Antibody Fv design against a RelE/ParE family toxin

The target was a type II toxin-antitoxin system RelE/ParE family toxin from Gemmatimonadota.

Target sequence: MRGKRIELEFIYTPLFERSIKGLLDDEAMRLVERLLLEAPETGNVVAGTGGVRKIRVGLPGRGKRGGGRVIYFYVAVRSRIYFLLGYAKNRAVDLTPLEKRVLRTLASQLQREE

Starting Fv, numbered sequentially along each chain: VH: EVQLVESGGGLVQPGKSLKLSCEASGFKFSNSFMHWVRQAPGRGLESVAYISLSSSKSKYADAVKGRFTVSRDNAKNLLFLQMNILKSEDTAMYYCARGFYPLDYWGQGTMVTVSS VL: DIQMTQSPSSLPASLGDRVTINCQASQDIEGILNWYQQKPGKAPKLLIYYVEVLEDGVPSRFSGSGSGRDSSFTISSLESEDIGSYYCQQSREFLGTFGPGTKLEIK

This is the structural model for those sequences.
């Protein structure tokens, strides 16, 4: 018997869309969506965020050092992925304590609202 | 280009009803939480209601609970506010706004005047 | 319910002044606070979200800071186009609540 394909709903939050402007195009996001359809829990959990995950994505035209990060929240019981934040790898600090607090609060609200 | 266009405002007598609409374009409407925010003339901003992506959750300011109902039609990209038992203190400009916080795009508003 | 206060309510200032507006929540809001500008006769516009992050296209003379219950908004050098009302909003809880506003006027 062949394995079932997971159906997922992808929600692009306004914060995410603002954060990826000029960084991640539609083609990059299609690749991210394909990866997450195959394995929605593939991203590492970011400590202190209540289950928010991080995945790396290649950035077209950026060369060897080009890389992006996509921050998402997976709600398995609803088969949903919320895209929360995107950024380039060249940041000196990955996620700041403030960003982690914001992500934790958003994850808690998303878990309760839907 | 994101656009939000409110309609349905006007002059109405106390105790009557009015239904506001907001037509959205330039984004995937079904992927956004939607809000109504009002502003009485010369006063500050007041959150009125929000509604979740699938309409499974909504919340209301205490001042409008039991009188106002927020709803949405994702197939038509429409957000609604049904306002019943209108009072003079409901007189305000009513804005449609999108966001999972912050509220990053706002319409230009539709004016509701409740007066005898 | 999270109540918001904001001071001053009215702020007359001169071009080039440094202007500061303060906002306080009734409980800790964990950095989930936004600032909006409303020019006369216009809809509100997002300036700053999550205390300190500037919305795209917002000039660098605008800034925000804060922690816990307290936040502030600063214009480093006031320009004529900055006239209007400014509102903070907590969104730690749905339904997000606004401060009462600050009306910024040129003397």
């Amino acid at each position: 018997m062949r394995g079932k394909r997971i159906e997922l709903e992808f929600i692009y939050t306004p914060l995410f869309e603002r954060s990826i402007k000029g960084l991640l195009d539609d083609e990059a996001m299609r690749l991210v969506e394909r990866l997450l359809l195959e394995a929605p829990e593939t991203g590492n959990v970011v400590a202190g965020t209540g289950g928010v995950r991080k995945i790396r994505v290649g950035l077209p035209g950026r060369g060897k050092r080009g890389g992006g990060r996509v921050i998402y929240f997976y709600v398995a019981v609803r088969s949903r992925i919320y895209f929360l934040l995107g950024y380039a790898k060249n940041r000196a600090v990955d996620l700041t304590p403030l960003e982690k607090r914001v992500l934790r609060t958003l994850a808690s609200q998303l878990q309760r609202e839907e | 280009e994101v656009q939000l266009v409110e309609s349905g405002g006007g002059l109405v007598q106390p105790g009557k009803s009015l239904k506001l609409s907001c037509e959205a374009s330039g984004f995937k409407f079904s992927n956004s939480f939607m809000h109504w925010v009002r502003q009485a003339p010369g006063r500050g901003l007041e959150s009125v209601a929000y509604i979740s992506l699938s309409s499974s959750k909504s919340k209301y300011a205490d001042a409008v609970k039991g009188r106002f109902t927020v709803s949405r039609d994702n197939a038509k990209n429409l957000l609604f506010l049904q306002m019943n038992i209108l009072k003079s203190e409901d007189t305000a400009m009513y804005y449609c706004a999108r966001g999972f916080y912050p509220l990053d795009y706002w319409g230009q508003g539709t004016m509701v005047t409740v007066s005898s | 319910d999270i109540q918001m206060t904001q001071s001053p309510s009215s702020l007359p200032a001169s071009l080039g002044d440094r202007v500061t507006i303060n906002c306080q929540a009734s409980q800790d809001i964990e950095g989930i606070l936004n600032w909006y500008q409303q020019k006369p006769g216009k809809a509100p516009k997002l300036l700053i979200y999550y205390v300190e992050v500037l919305e795209d296209g917002v000039p660098s003379r605008f800034s925000g800071s804060g922690s816990g219950r307290d936040s502030s908004f600063t214009i480093s050098s006031l320009e004529s186009e900055d006239i209007g009302s400014y509102y903070c909003q907590q969104s730690r809880e749905f339904l997000g609540t606004f401060g009462p506003g600050t009306k910024l006027e040129i003397k």

Every structure and binding effect described here is a computational prediction, not a measurement.

The first step was VL G31K, at a CDR-L1 glycine that grazed target L98 and V102. Predicted association was strongly disfavored relative to the parent sequence, here the starting Fv. The variant could not be placed reliably on the target. A long, charged side chain may not have fitted so close to this hydrophobic patch.

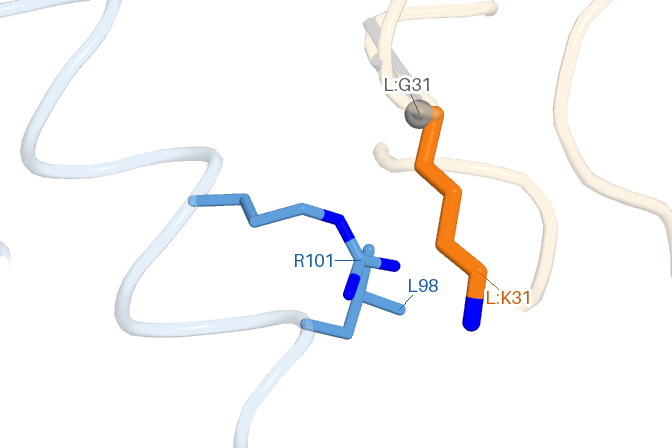
VL G31K near target L98 and R101, overlaid on the parent's pose, with the old side chain gray, the new one orange and target residues blue. Throughout, dashed lines are the polar contacts of just the one model drawn; the description keeps to bonds found in a majority of the models.

VL E52D shortened a CDR-L2 glutamate that rested against target L98. The modelled interaction lost strength against the parent sequence, and its geometry became uncertain. Aspartate keeps the charge but has one methylene fewer to offer a leucine, which may explain the loss.

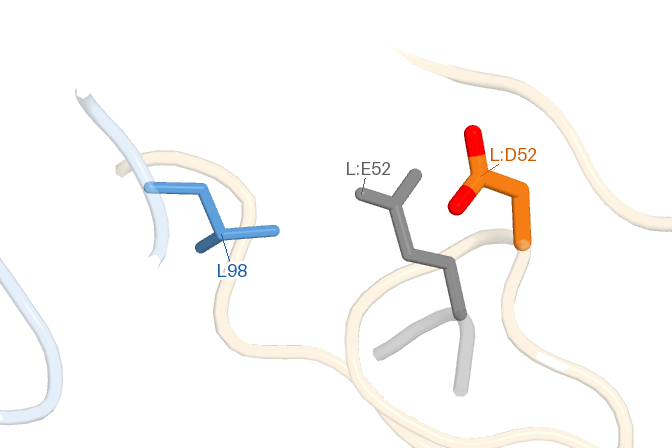
VL E52D beside target L98.

VL Y49D replaced a framework tyrosine lying against target L15 and R18. Introducing it was predicted to lower binding sharply, and no dependable complex emerged. Although aspartate could in principle pair with R18, the ring's broad surface probably mattered more.

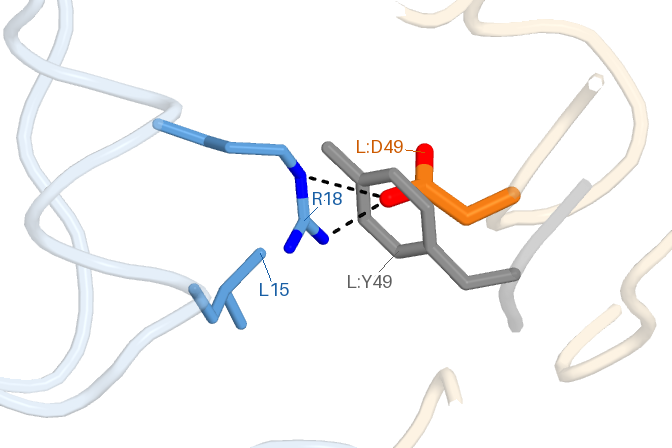
VL Y49D with target L15 and R18.

The next step combined VL I32N, Y49Q and D56A. I32 had touched target V102 and T105, Y49 had covered L15 and R18, and D56 had formed a salt bridge with K21. Swapped into the parent sequence, the set severely impaired predicted binding and left the pose unresolved. It removed both nonpolar surface and a charge pair, so no single replacement could be blamed.

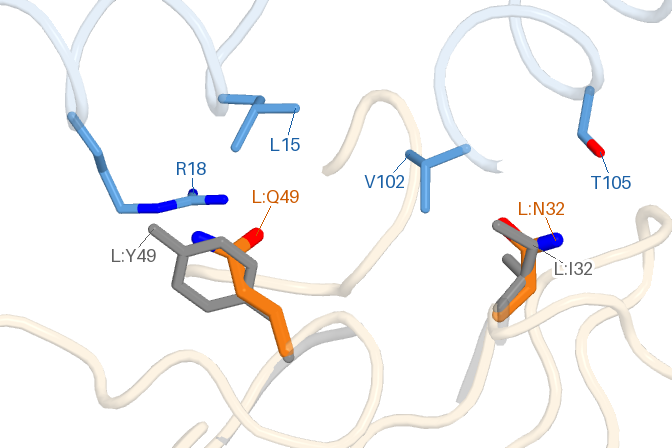
VL I32N and Y49Q overlaid on the parent's pose, with target L15, R18, V102 and T105.

VH N31H changed a CDR-H1 asparagine that sat against I11, on a target strand. The computed result was a large improvement on the parent sequence. Histidine kept the I11 contact, leaned against target E9, and hydrogen-bonded to both E9 and the backbone of F10. A ring that supplies both packing and polar partners seemed to suit this strand, outweighing the loss of hydrogen bonds from VH S54 and S56 to target E114. The variant became the parent sequence.

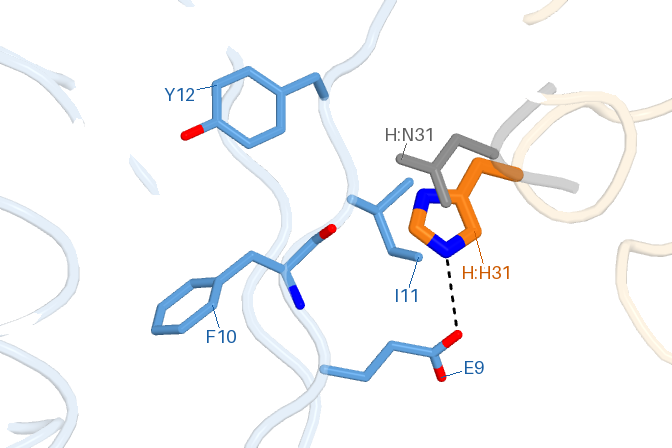
VH N31H with target E9, F10, I11 and Y12.

VH S56R lengthened a CDR-H2 serine that only brushed target R78 and E113. Predicted association was on par with the parent sequence. The arginine lay along target R78 but brought its positive charge near R78 and R80, so added contact and repulsion may have cancelled. Serine was kept.

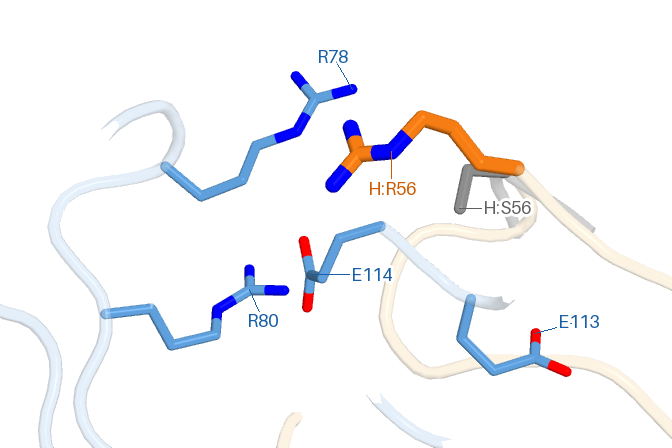
VH S56R with target R78, R80, E113 and E114.

VH F33Y, VL E30M and VL D56S were then tried together. F33 had nestled against target L110 and E113, E30 had hydrogen-bonded to T105, and D56 had paired with K21. The modelled interaction lost much of its strength, and no trustworthy arrangement was found. Either the added hydroxyl near target L110 or the missing acidic groups could have been responsible.

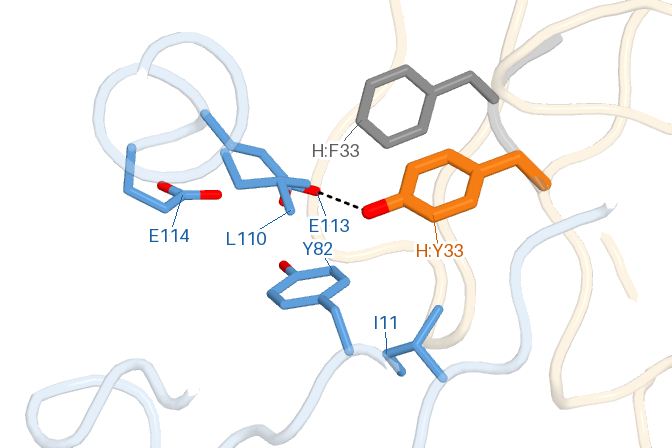
VH F33Y with target I11, Y82, L110, E113 and E114.

Another step joined VH H31L, VH D104N and VL F94K. H31 had engaged target E9, F10 and I11, D104 had formed a salt bridge with R18, and F94 had rested on E113. Introducing them was predicted to lower binding greatly. The leucine only skimmed target F10 and I11, the asparagine touched P14 instead of R18, and the lysine hardly reached E113. VL Y49 gained contact with target L15, but this apparently could not offset the combined loss of hydrogen bonds, charge pairing and ring contact.

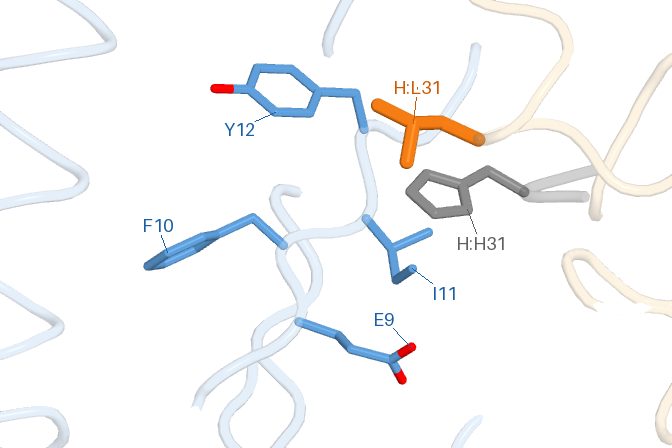
VH H31L with target E9, F10, I11 and Y12.

VH S54E put an acid at a CDR-H2 position that had made only faint contact with target R80. Swapped into the parent sequence, it boosted predicted binding. The glutamate formed a salt bridge with R80, which presumably outweighed its closeness to the like-charged target E9. This replacement was carried forward.

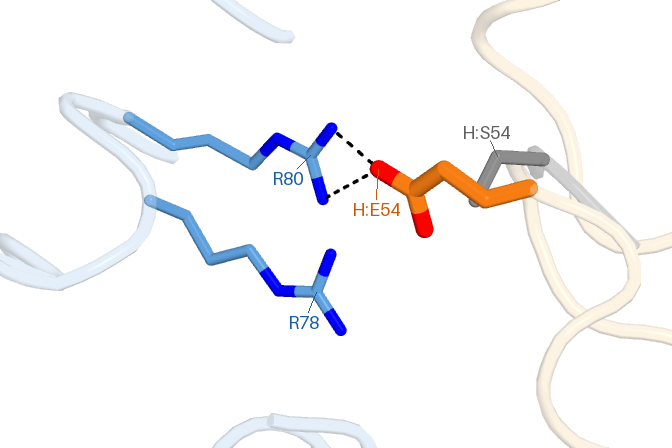
VH S54E with target R78 and R80.

VH S32F, VH L103F and VL I32L came next. Neither VH residue had a persistent target contact, while VL I32 touched target V102 and T105. The computed result was an improvement on the parent sequence. VH F32 settled against target P14, VL L32 reached L106 as well as V102 and T105, and VH F103 made no lasting contact. Elsewhere, VH E54 added a salt bridge to target R78, and VH Y101 met L15 through packing and a backbone-to-backbone hydrogen bond, while VL E30 lost its bond to T105. Fuller coverage of the target's helices was a plausible cause, though the credit could not be divided. All three replacements entered the parent sequence.

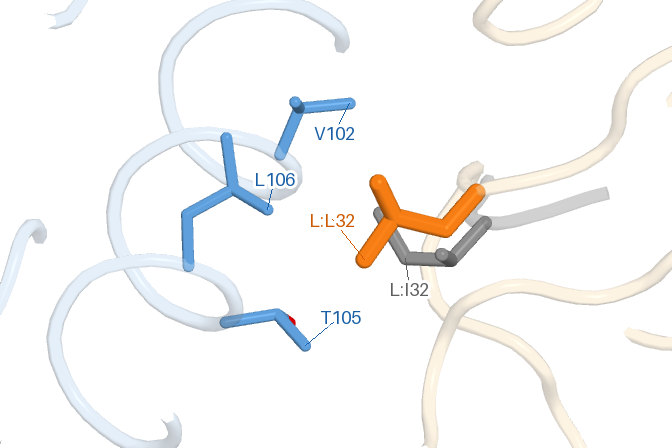
VL I32L with target V102, T105 and L106.

The following step made VH F33A, L53N and P102T. F33 had contacted target L110 and E113, L53 had lain against I11, R80 and Y82, and P102 against P14 and L15. Predicted association was heavily disfavored relative to the parent sequence, with no credible binding geometry. Stripping nonpolar surface from all three VH loops at once was probably too costly.

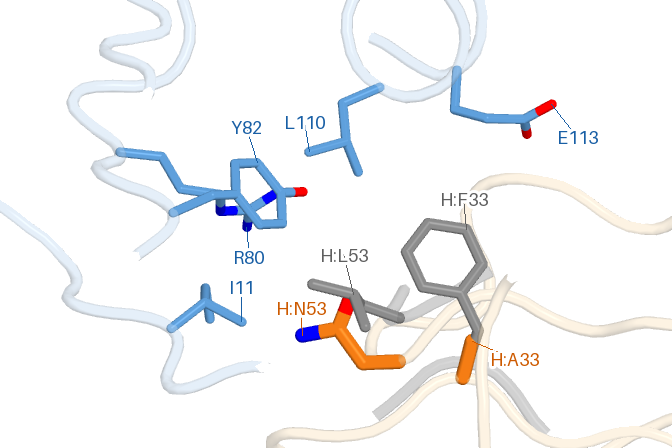
VH L53N and F33A overlaid on the parent's pose, with target I11, R80, Y82, L110 and E113.

VL I29T altered a CDR-L1 residue with no regular target contact. The modelled interaction lost strength against the parent sequence. Threonine also stayed clear of the target, but CDR-H3 contacts shifted: VH Y101 left target L15, and VH P102 left P14, while VH F100 picked up P14 and Y82. Local contacts did not explain this, although isoleucine may have supported its loop from within.

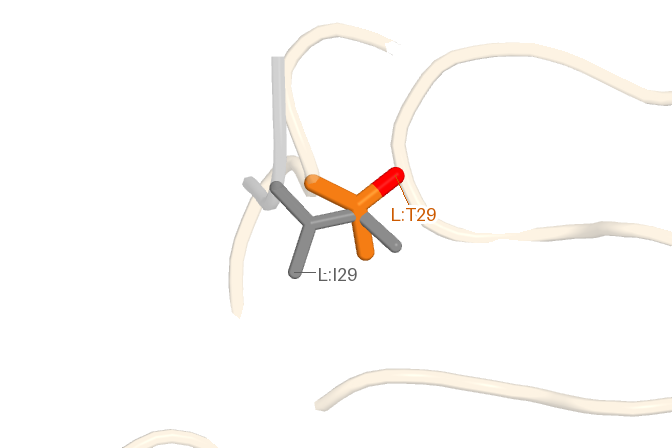
VL I29T, with no target residue close enough to draw.

VH D104F replaced the CDR-H3 aspartate that touched target P14 and paired with R18. Introducing it was predicted to lower binding. The phenylalanine found no stable partner. VH H31 and Y101 also lost their hydrogen bonds to the target backbone, and VH F33 lost target L110, although VL E30 regained T105. The salt bridge may have helped seat the wider interface.

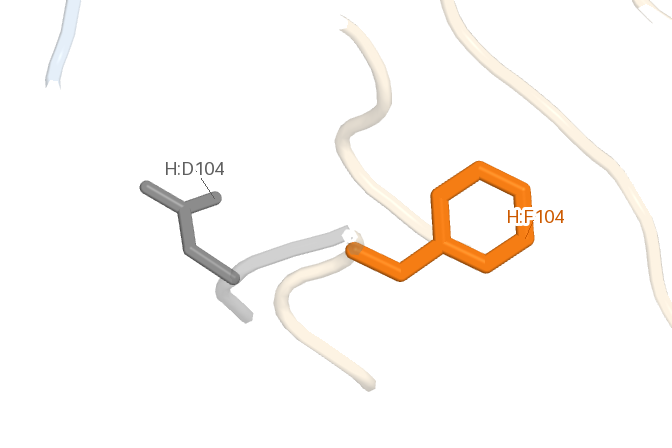
VH D104F, with the earlier binder overlaid on the new pose and no target residue close enough to draw.

VH Y50H changed a CDR-H2 tyrosine that lay against target E113 and hydrogen-bonded to it. Swapped into the parent sequence, it impaired predicted binding. Histidine kept both interactions, so the local contacts gave no clear reason. VL E30 recovered its bond to target T105, but VH Y101 lost its hold on L15, suggesting that the smaller ring let the Fv sit differently.

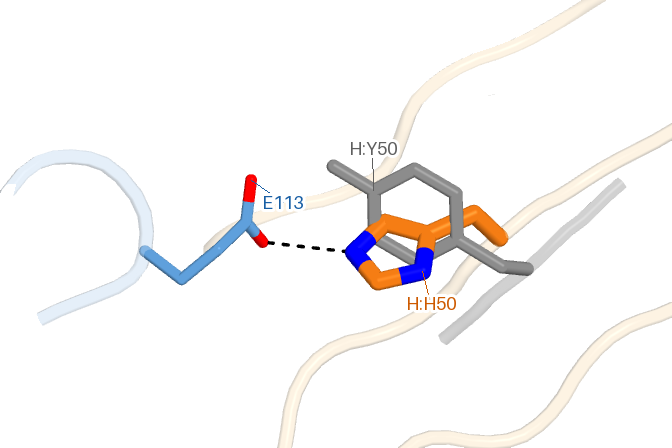
VH Y50H beside target E113.

VH S56R was tried again, now with VH E54 nearby, the serine still just grazing target R78 and E113. The computed result was essentially no change from the parent sequence. Arginine again lay against the like-charged target R78, probably with the same trade-off, and it was not kept.

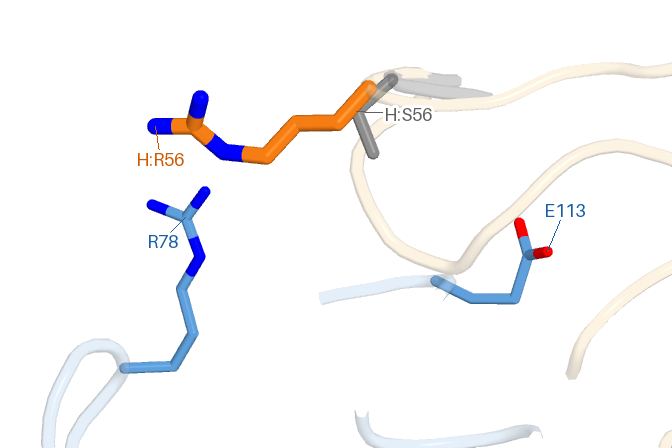
VH S56R with target R78 and E113.

VH F33L, VL E30D and VL L32F were combined in the next step. F33 had met target L110 and E113, E30 had formed a salt bridge with R104, and L32 had covered V102, T105 and L106. Predicted association was strongly disfavored relative to the parent sequence. VL F32 preserved the leucine's contacts, but VH L33 made no consistent ones, and VL D30 bonded to target T105 instead of R104. VH F100 moved from target L106 toward I11, P14 and Y82, and VH P102 lost P14 and L15. The shorter side chains may have lacked reach, or the new VL ring may have displaced CDR-H3.

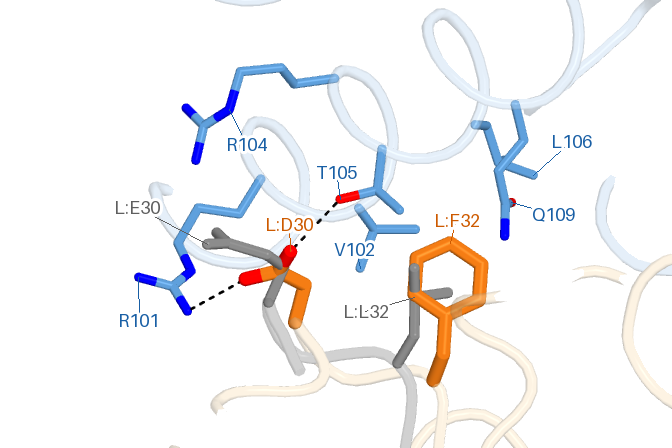
VL L32F and E30D with target R101, V102, R104, T105, L106 and Q109.

VL L32Y was tried alone, at the leucine touching target V102, T105 and L106. The modelled interaction lost a great deal of strength, and the complex could not be positioned with confidence. A large ring with a polar tip probably fitted poorly against this mostly nonpolar helix face.

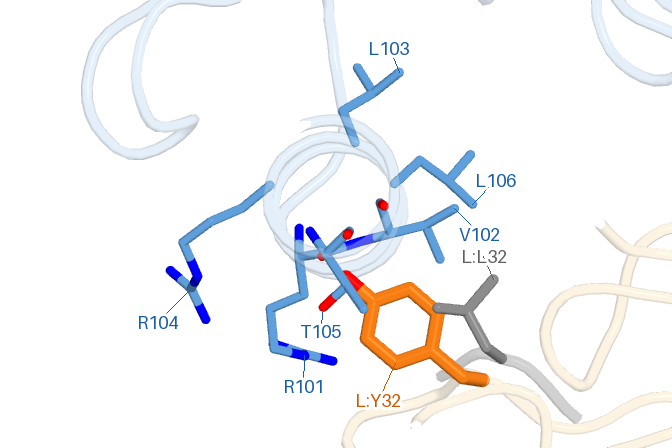
VL L32Y overlaid on the parent's pose, with target R101, V102, L103, R104, T105 and L106.

The best design carried VH N31H, S32F, S54E and L103F with VL I32L. It was predicted to bind far better than the starting Fv, with a confidently modelled interface.

Final sequence: VH: EVQLVESGGGLVQPGKSLKLSCEASGFKFSHFFMHWVRQAPGRGLESVAYISLESSKSKYADAVKGRFTVSRDNAKNLLFLQMNILKSEDTAMYYCARGFYPFDYWGQGTMVTVSS VL: DIQMTQSPSSLPASLGDRVTINCQASQDIEGLLNWYQQKPGKAPKLLIYYVEVLEDGVPSRFSGSGSGRDSSFTISSLESEDIGSYYCQQSREFLGTFGPGTKLEIK

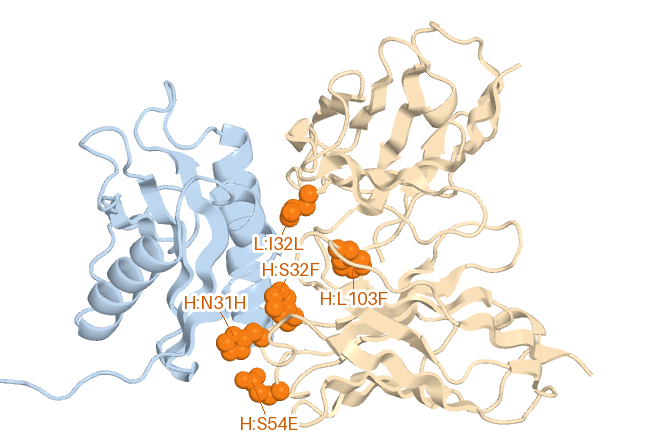
The final complex, with the target pale blue, the binder pale orange and side chains that differ from the start as orange spheres.

Overall, the predictions favored nonpolar coverage of the target's helices, bordered by well-placed polar groups. The clearest single gains were histidine at VH 31, hydrogen-bonding to the target strand at E9 and F10, and glutamate at VH 54, facing target R78 and R80. Target L15 and R18 favored the ring of VL Y49, and R18 the acid of VH D104, while target E113 preferred tyrosine to histidine at VH 50. The best models also placed an aliphatic residue at VL 32 against target V102, T105 and L106, kept VH F33 on L110 and VH L53 on I11, and covered P14, L15 and L106 with VH F100, Y101 and P102, though these contributions were mostly not isolated.

The predictions argued against lysine at VL 31, tyrosine at VL 32, aspartate at VL 49 or 52, and threonine at VL 29, even though that last position lay away from the target. Arginine at VH 56, beside the target's own arginines, offered no predicted benefit.